The target is 3-hydroxyacyl-ACP dehydratase from Reichenbachiella.

Target sequence: MKALINRDRITEYIPQKAPIVMIDELLTCTDVEVISQLEVREDNMFVYEGEMTESGLIENIAQTVAAKAGYECHQQQIPVPLGFIGAVSKVSIVQRPKVGSKIRTTVTIKNDVMGIMIISGSSEEDGQPLAHCEMKIMIQQG

Starting antibody Fv, numbered sequentially along each chain: VH: QVQLVQSGAEVKKPGASVKVSCKAFGYTLTPHYIHWVRQAPGQGLEWVGWILFKNGITRYAQKFQGRVTMTRDTSISTAYMELSRLRSDDTAVYYCAREESVLLNAIGSWGQGTMVTVSS VL: DIQMTQSPSSVSASVGDRVTIACQASQYIMQPLNWYQQRPGKAPQLLIYAASNLHSGVPSRFSGSGSGTDFTLTINSLQPEDFATYYCQQNDDDPYTFGGGTKLEIK

Structure prediction before any mutation:
Amino acid sequence: MKALINRDRITEYIPQKAPIVMIDELLTCTDVEVISQLEVREDNMFVYEGEMTESGLIENIAQTVAAKAGYECHQQQIPVPLGFIGAVSKVSIVQRPKVGSKIRTTVTIKNDVMGIMIISGSSEEDGQPLAHCEMKIMIQQG
Amino acid sequence: QVQLVQSGAEVKKPGASVKVSCKAFGYTLTPHYIHWVRQAPGQGLEWVGWILFKNGITRYAQKFQGRVTMTRDTSISTAYMELSRLRSDDTAVYYCAREESVLLNAIGSWGQGTMVTVSS
Amino acid sequence: DIQMTQSPSSVSASVGDRVTIACQASQYIMQPLNWYQQRPGKAPQLLIYAASNLHSGVPSRFSGSGSGTDFTLTINSLQPEDFATYYCQQNDDDPYTFGGGTKLEIK
Repeated sequence: MKALINRDRITEYIPQKAPIVMIDELLTCTDVEVISQLEVREDNMFVYEGEMTESGLIENIAQTVAAKAGYECHQQQIPVPLGFIGAVSKVSIVQRPKVGSKIRTTVTIKNDVMGIMIISGSSEEDGQPLAHCEMKIMIQQG
Repeated sequence: QVQLVQSGAEVKKPGASVKVSCKAFGYTLTPHYIHWVRQAPGQGLEWVGWILFKNGITRYAQKFQGRVTMTRDTSISTAYMELSRLRSDDTAVYYCAREESVLLNAIGSWGQGTMVTVSS
Repeated sequence: DIQMTQSPSSVSASVGDRVTIACQASQYIMQPLNWYQQRPGKAPQLLIYAASNLHSGVPSRFSGSGSGTDFTLTINSLQPEDFATYYCQQNDDDPYTFGGGTKLEIK
């Protein structure tokens, strides 16, 4: 699968910079689904004792959502609006991935009304679930 | 119309296990959380846990950790709840229920309930 | 865990009466509260989601209000089919807790 945004360009589409970048590639970006990929590296700030922490998995989901906003606004040549996480719910961490793992994160847009976006995010490694959560993201107008 | 149909009533002895099924008719369960909620006779509603149908990820109430297992079979649109090491205070009607994103994650559809009776 | 305190536990009323049921959360709820009706021997049914939105097919005599920690369900002009048990439920965080229920009985 060819990426929509490759690793060398991803920081143009999210506000985070090294070393806190938690996505390598954006693979799919539609109105309802976003897919990203990340290789877990030893120098990642969310890696501790050879494994990515639970917080790293949640941050990876959050940055996958941010990449959607960046990609769409870039396509329309408009500024990316400010957004922040208002709530995280439905959290389930199945397994922490080790350094060298490639994780694939799928975010589904469940609702997007009146400046509130509700997303469902799941990450996996080779078809095995790693983490899941929902996020309510507040989008500031203007 | 959405219809969730559950398996029939069960009578069990203490220490046994029970597995309740919940089959969807009329639509898919794939994108939805399926909740299990129980109600002891004459008592209120108690949340047991949820399963995300598409990938099988679960979350259980702490009270049930270690005794409950929720699974699903995507090929037949069926969710399952298994409760082990039953005791008399597990006697209840067990409901499956589908969460609706268009209702801002409220539970919009309930199965008819399955009575599980645990008696010595 | 978020505790849901529902009051009263029972109320006796006549057809045509107005009834108000209260639900209080032990902490601020970012997502609004849901209300369910359960008739004897039946599964619960959703009445109101997100504090004030009527579910499809629910009569307009039902209404919900409130935010944060304090919520109410109001039934205007009770009908015979409204005699049931009513539960509030929070879906802000697991465990997804229900109130203790309010049994509405005919006077």

All structures and changes in binding described here are computed predictions, not measurements.

For the mutant with heavy-chain N105->R and light-chain Y96->E, we'd expect weaker binding than for the starting design, which remains the baseline. Heavy-chain N105, in CDR-H3, hydrogen-bonds to target E134, and light-chain Y96, in CDR-L3, rests against target K90. The new charges look complementary to those partners, but the mutant cannot be placed reliably on the target. Charge matching may be a poor replacement for the existing fit, though neither substitution can be singled out.

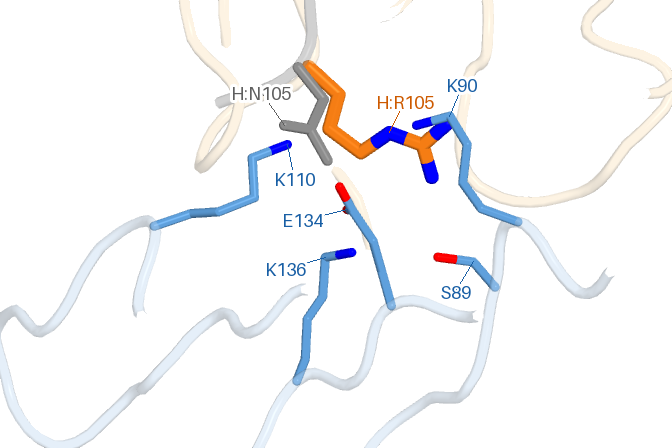
Heavy-chain N105->R is overlaid on the baseline pose, with the old side chain gray, the new one orange, and target S89, K90, K110, E134 and K136 blue. Throughout, dashed lines are the polar contacts of just the one model drawn; the discussion ignores those that don't recur across predictions.

In terms of predicted binding, light-chain Q31->I with light-chain D92->L is an improvement, and both enter the baseline. In CDR-L1, Q31 lies against target K136, whereas I31 grazes target M114 and I116. In CDR-L3, D92 only brushes target S89, and L92 extends that light contact to target A87 and V88. Elsewhere, heavy-chain L104 settles onto target V113 and I116, and heavy-chain S101 gains a hydrogen bond to target N111, while some heavy-chain packing on target H132 and P129 is lost. Nonpolar side chains plausibly suit this largely hydrophobic surface, but the credit belongs to the pair.

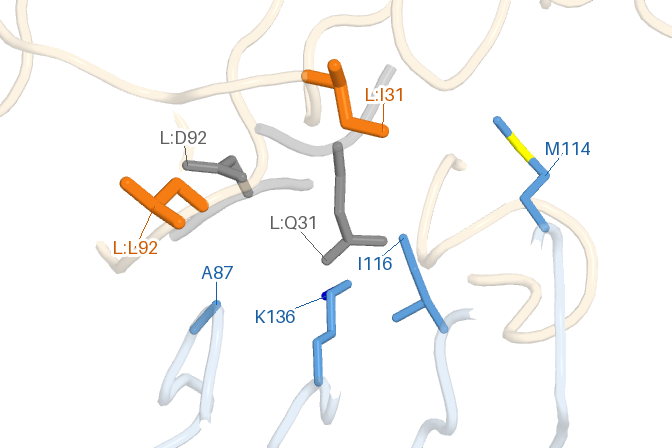
Light-chain Q31->I and D92->L are shown with target A87, M114, I116 and K136.

Modeling suggests that heavy-chain S101->W with heavy-chain V102->L greatly loosens binding, so neither is kept. In the baseline's CDR-H3, S101 sits against target K110 and hydrogen-bonds to target N111, while V102 skims target N111 and V113. No dependable pose emerges for the mutant. Tryptophan may be too large for the serine's place, although the leucine could also contribute.

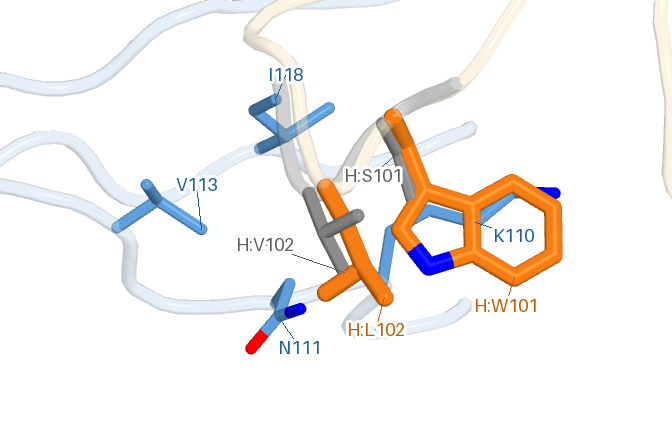
Heavy-chain S101->W and V102->L are shown with target K110, N111, V113 and I118.

Think of heavy-chain Y33->T with heavy-chain N105->K as a large downgrade to predicted binding, leaving the baseline as it is. Y33, in CDR-H1, packs against target K90 and E134 and hydrogen-bonds to target H132 and E134. Threonine is probably too short to do the same, and the lysine replaces another hydrogen-bond partner of target E134. This explanation rests on the old contacts, because the mutant's placement is uncertain.

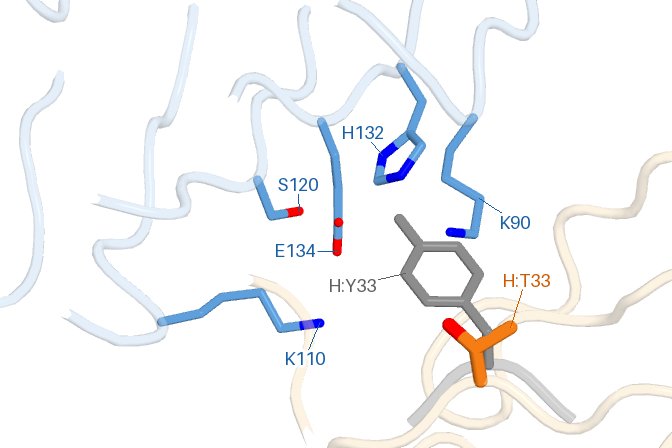
Heavy-chain Y33->T is overlaid on the baseline pose near target K90, K110, S120, H132 and E134.

Once heavy-chain Y33->H and heavy-chain E99->Y are made, the antibody is expected to grip far more loosely than the baseline, and both are dropped. E99, in CDR-H3, forms a salt bridge with target K90 despite lying near the like charge of target E134. Tyrosine removes that repulsion but also the bridge, while histidine at position 33 lacks the old hydroxyl and its reach. Either loss could matter, and there is no trustworthy mutant pose to consult.

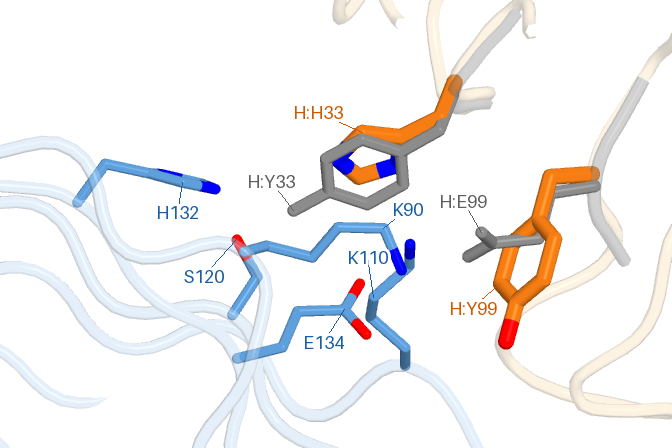
Heavy-chain Y33->H and E99->Y are overlaid on the baseline pose near target K90, K110, S120, H132 and E134.

For heavy-chain L104->W, we'd expect much weaker binding than the baseline's, so leucine stays. This CDR-H3 residue nestles against target V113, I116 and I118, a hydrophobic patch on the strands. Tryptophan is also hydrophobic, yet the mutant finds no convincing pose. With only one substitution the cause is isolated, and the likely reason is that a broad, rigid ring fits this patch poorly.

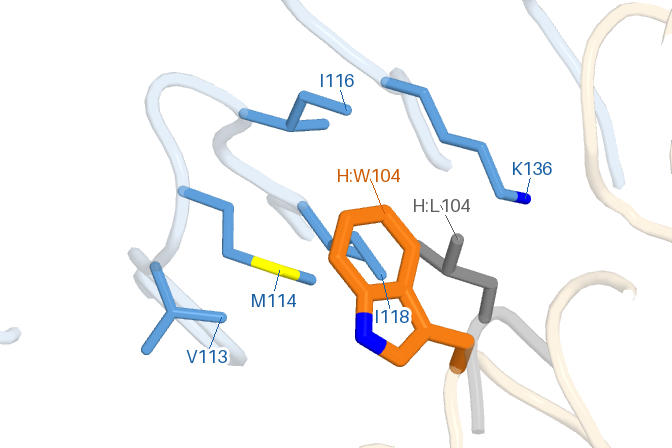
Heavy-chain L104->W is shown with target V113, M114, I116, I118 and K136.

Heavy-chain V102->D is a step forward in predicted binding and joins the baseline. Like the valine, the aspartate makes only glancing contact with target N111 and V113, so its own contacts do not explain the gain. New packing appears farther away, with light-chain M30 on target G86 and light-chain I31 on target M114 and I116. The benefit may therefore come from a small shift in how the antibody sits.

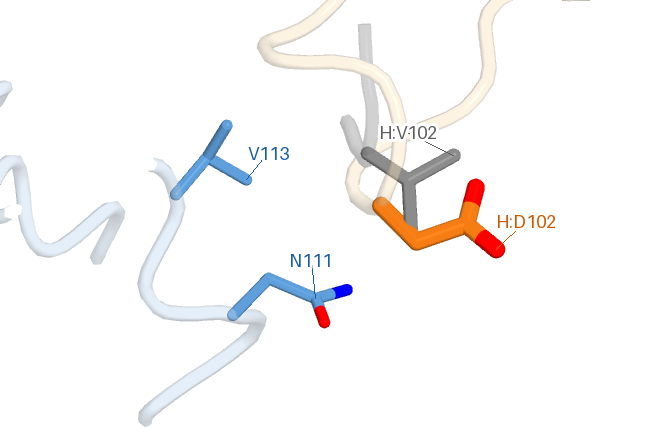
Heavy-chain V102->D is shown with target N111 and V113.

The modeling indicates that heavy-chain E99->Q with light-chain A50->M loosens binding sharply, and the baseline stands. Glutamine keeps roughly the shape of E99 but cannot form its salt bridge to target K90. A50, in CDR-L2, just reaches target M114, and methionine would need more room there. The mutant's pose is unresolved, so lost charge and added crowding both remain possible causes.

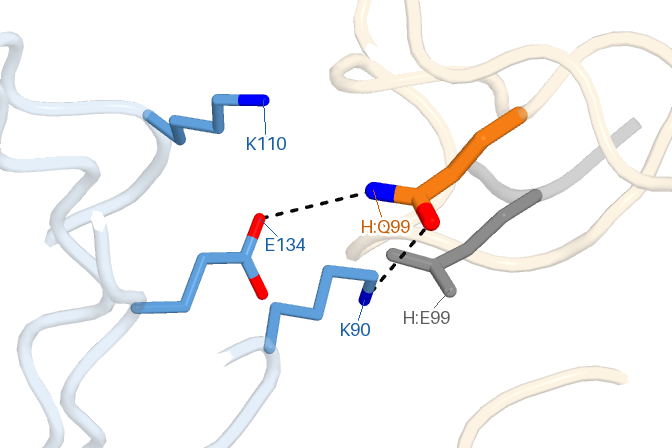
Heavy-chain E99->Q is shown with target K90, K110 and E134.

Consider heavy-chain L104->Y with light-chain Y96->K a major downgrade to computed binding, with neither carried forward. Heavy-chain L104 now contacts target K136 as well as V113, I116 and I118, and light-chain Y96 still leans on target K90. The new contacts cannot be read with confidence. Plausibly, the tyrosine fits as poorly as tryptophan, and the lysine brings an unfavorable positive charge close to target K90.

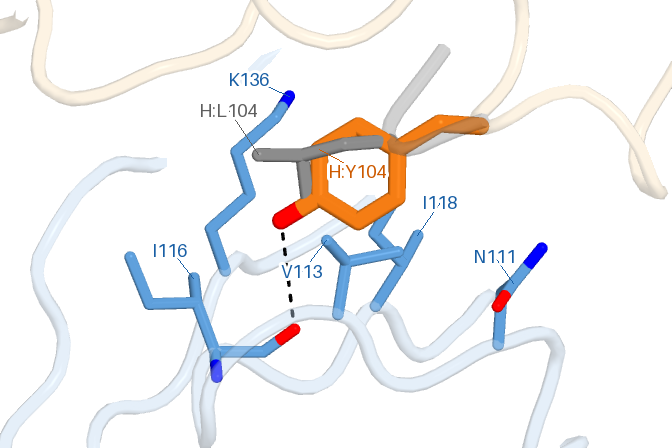
Heavy-chain L104->Y is shown with target N111, V113, I116, I118 and K136.

With heavy-chain E99->Y and heavy-chain L104->F in place, the predicted grip is far looser than the baseline's, so both are set aside. The pair removes the charge that bridges to target K90 and puts another ring where leucine meets the hydrophobic patch. No reliable pose results. This agrees with a preference for leucine over aromatics, but the effect of phenylalanine alone is unknown.

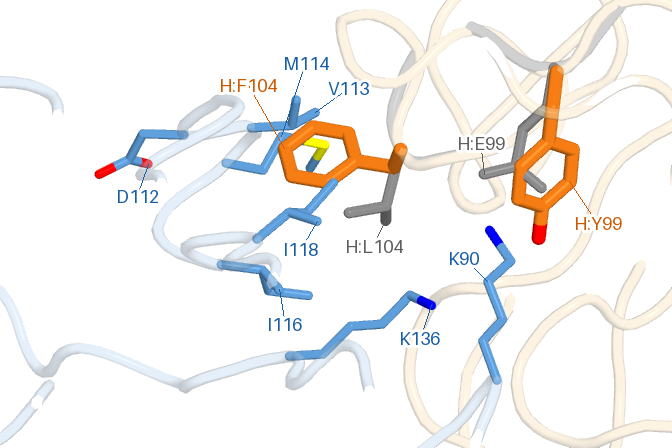
Heavy-chain E99->Y and L104->F are overlaid on the baseline pose near target K90, V113, I116, I118 and K136.

For light-chain P32->F with light-chain N53->S, we'd expect stronger binding, and this mutant becomes the baseline. In CDR-L1, P32 packs against target K136; F32 keeps that contact and also reaches target I116. In CDR-L2, position 53 only brushes target M114 before and after. Heavy-chain E99 gains a salt bridge to target K110, heavy-chain L104 trades target I116 for N111, and heavy-chain S101's link to target N111 becomes a backbone hydrogen bond. Light-chain I31 loses its packing on target M114. The ring's wider nonpolar coverage is a plausible source of the gain, though it is not tested alone.

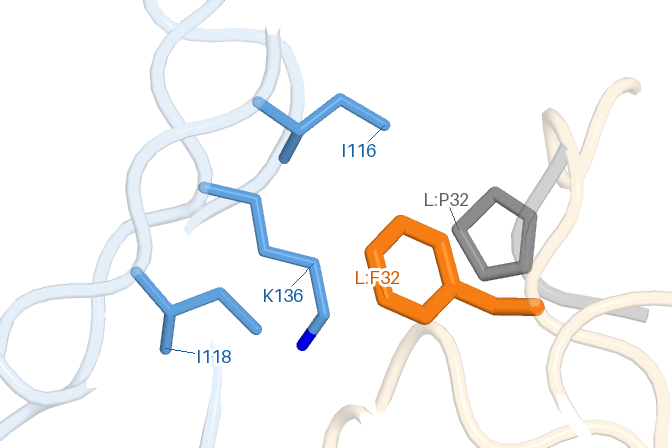
Light-chain P32->F is shown with target I116, I118 and K136.

In terms of modeled binding, heavy-chain L104->K with light-chain S53->N is a step backward and is not retained. The lysine hydrogen-bonds to target N111 and the backbone of target V113 and lies against target M114, but gives up leucine's packing on target N111, V113 and I118. The asparagine loses serine's faint touch on target M114 and makes no lasting contact. The new hydrogen bonds may not repay the lost hydrophobic packing.

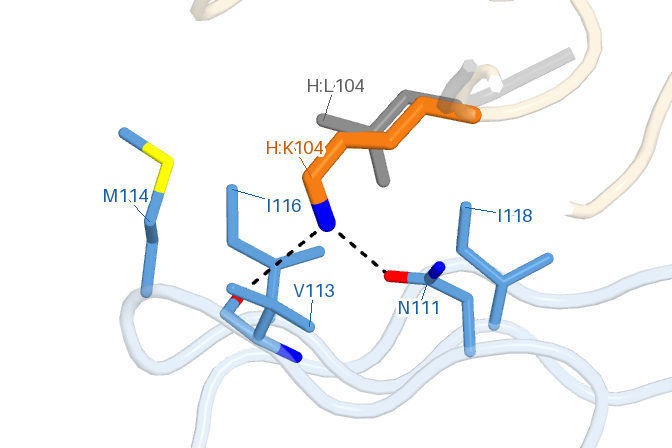
Heavy-chain L104->K is shown with target N111, V113, M114, I116 and I118.

The modeled complex suggests that heavy-chain Y33->W with light-chain S53->R loosens binding, so the baseline is unchanged. Tryptophan packs against target K90 and H132 but lacks tyrosine's hydrogen bonds to target H132 and E134. Arginine makes fuller contact with target M114 than serine does, and light-chain M30 picks up target I116. Meanwhile, heavy-chain I57, heavy-chain S101 and light-chain D94 lose their packing on target H132, K110 and K90, respectively. The missing tyrosine hydrogen bonds are a reasonable suspect, consistent with the threonine and histidine mutants.

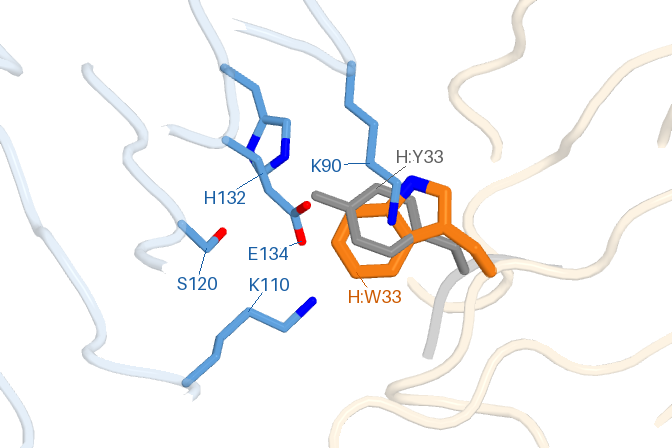
Heavy-chain Y33->W is shown with target K90, K110, S120, H132 and E134.

Think of heavy-chain N105->D with light-chain L92->D as a downgrade to expected binding, and neither is adopted. Heavy-chain D105 forms salt bridges with target K90 and K110, but exchanges the hydrogen bond to target E134 for a like-charge encounter. Light-chain D92 keeps the backbone hydrogen bond to target K136 and loses leucine's packing on target A87. Either cost, or both together, may outweigh the new bridges.

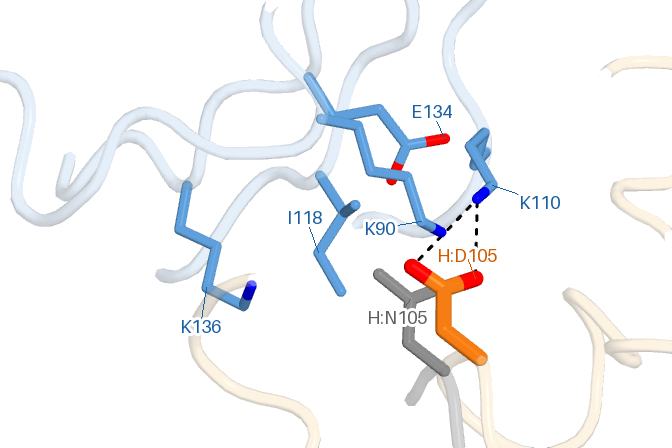
Heavy-chain N105->D is shown with target K90, K110, I118, E134 and K136.

The best design overall carries heavy-chain V102->D and light-chain Q31->I, P32->F, N53->S and D92->L. It is predicted to bind far better than the start, with moderate confidence in the modeled interface.

Final sequence: VH: QVQLVQSGAEVKKPGASVKVSCKAFGYTLTPHYIHWVRQAPGQGLEWVGWILFKNGITRYAQKFQGRVTMTRDTSISTAYMELSRLRSDDTAVYYCAREESDLLNAIGSWGQGTMVTVSS VL: DIQMTQSPSSVSASVGDRVTIACQASQYIMIFLNWYQQRPGKAPQLLIYAASSLHSGVPSRFSGSGSGTDFTLTINSLQPEDFATYYCQQNLDDPYTFGGGTKLEIK

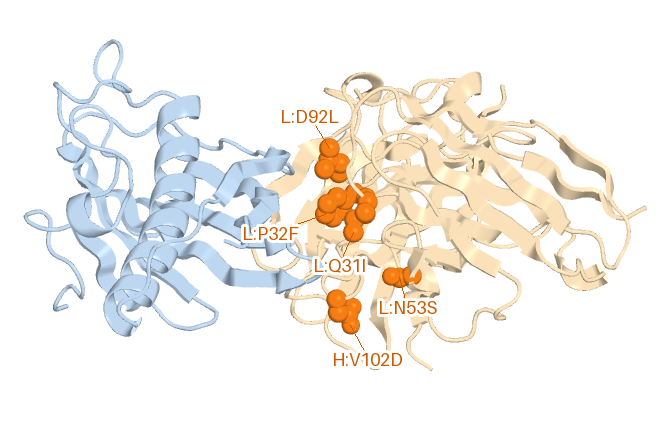
The whole final complex is shown with the target pale blue, the antibody pale orange, and side chains that differ from the start as orange spheres.

The predictions favor a binder that serves two kinds of surface on this target. Around target K90, K110, H132 and E134, they favor well-placed polar groups on the heavy chain: tyrosine at 33 to pack and hydrogen-bond, glutamate at 99 to bridge the lysines, and neutral asparagine at 105 beside target E134. Small heavy-chain S101 links to target N111, with aspartate preferred over valine at 102. Heavy-chain W50 and light-chain D94 and Y96 also surround target K90.

Across target A87, V113, I116 and I118, the predictions favor nonpolar side chains: leucine at heavy-chain 104, and isoleucine, phenylalanine and leucine at light-chain 31, 32 and 92. They disfavor aromatics or lysine at heavy-chain 104, added bulk at heavy-chain 101 and 102, charge at heavy-chain 105 or light-chain 96, and replacement of heavy-chain Y33 or E99. Only heavy-chain V102->D and L104->W are tested singly, so the other preferences are inferences from paired substitutions.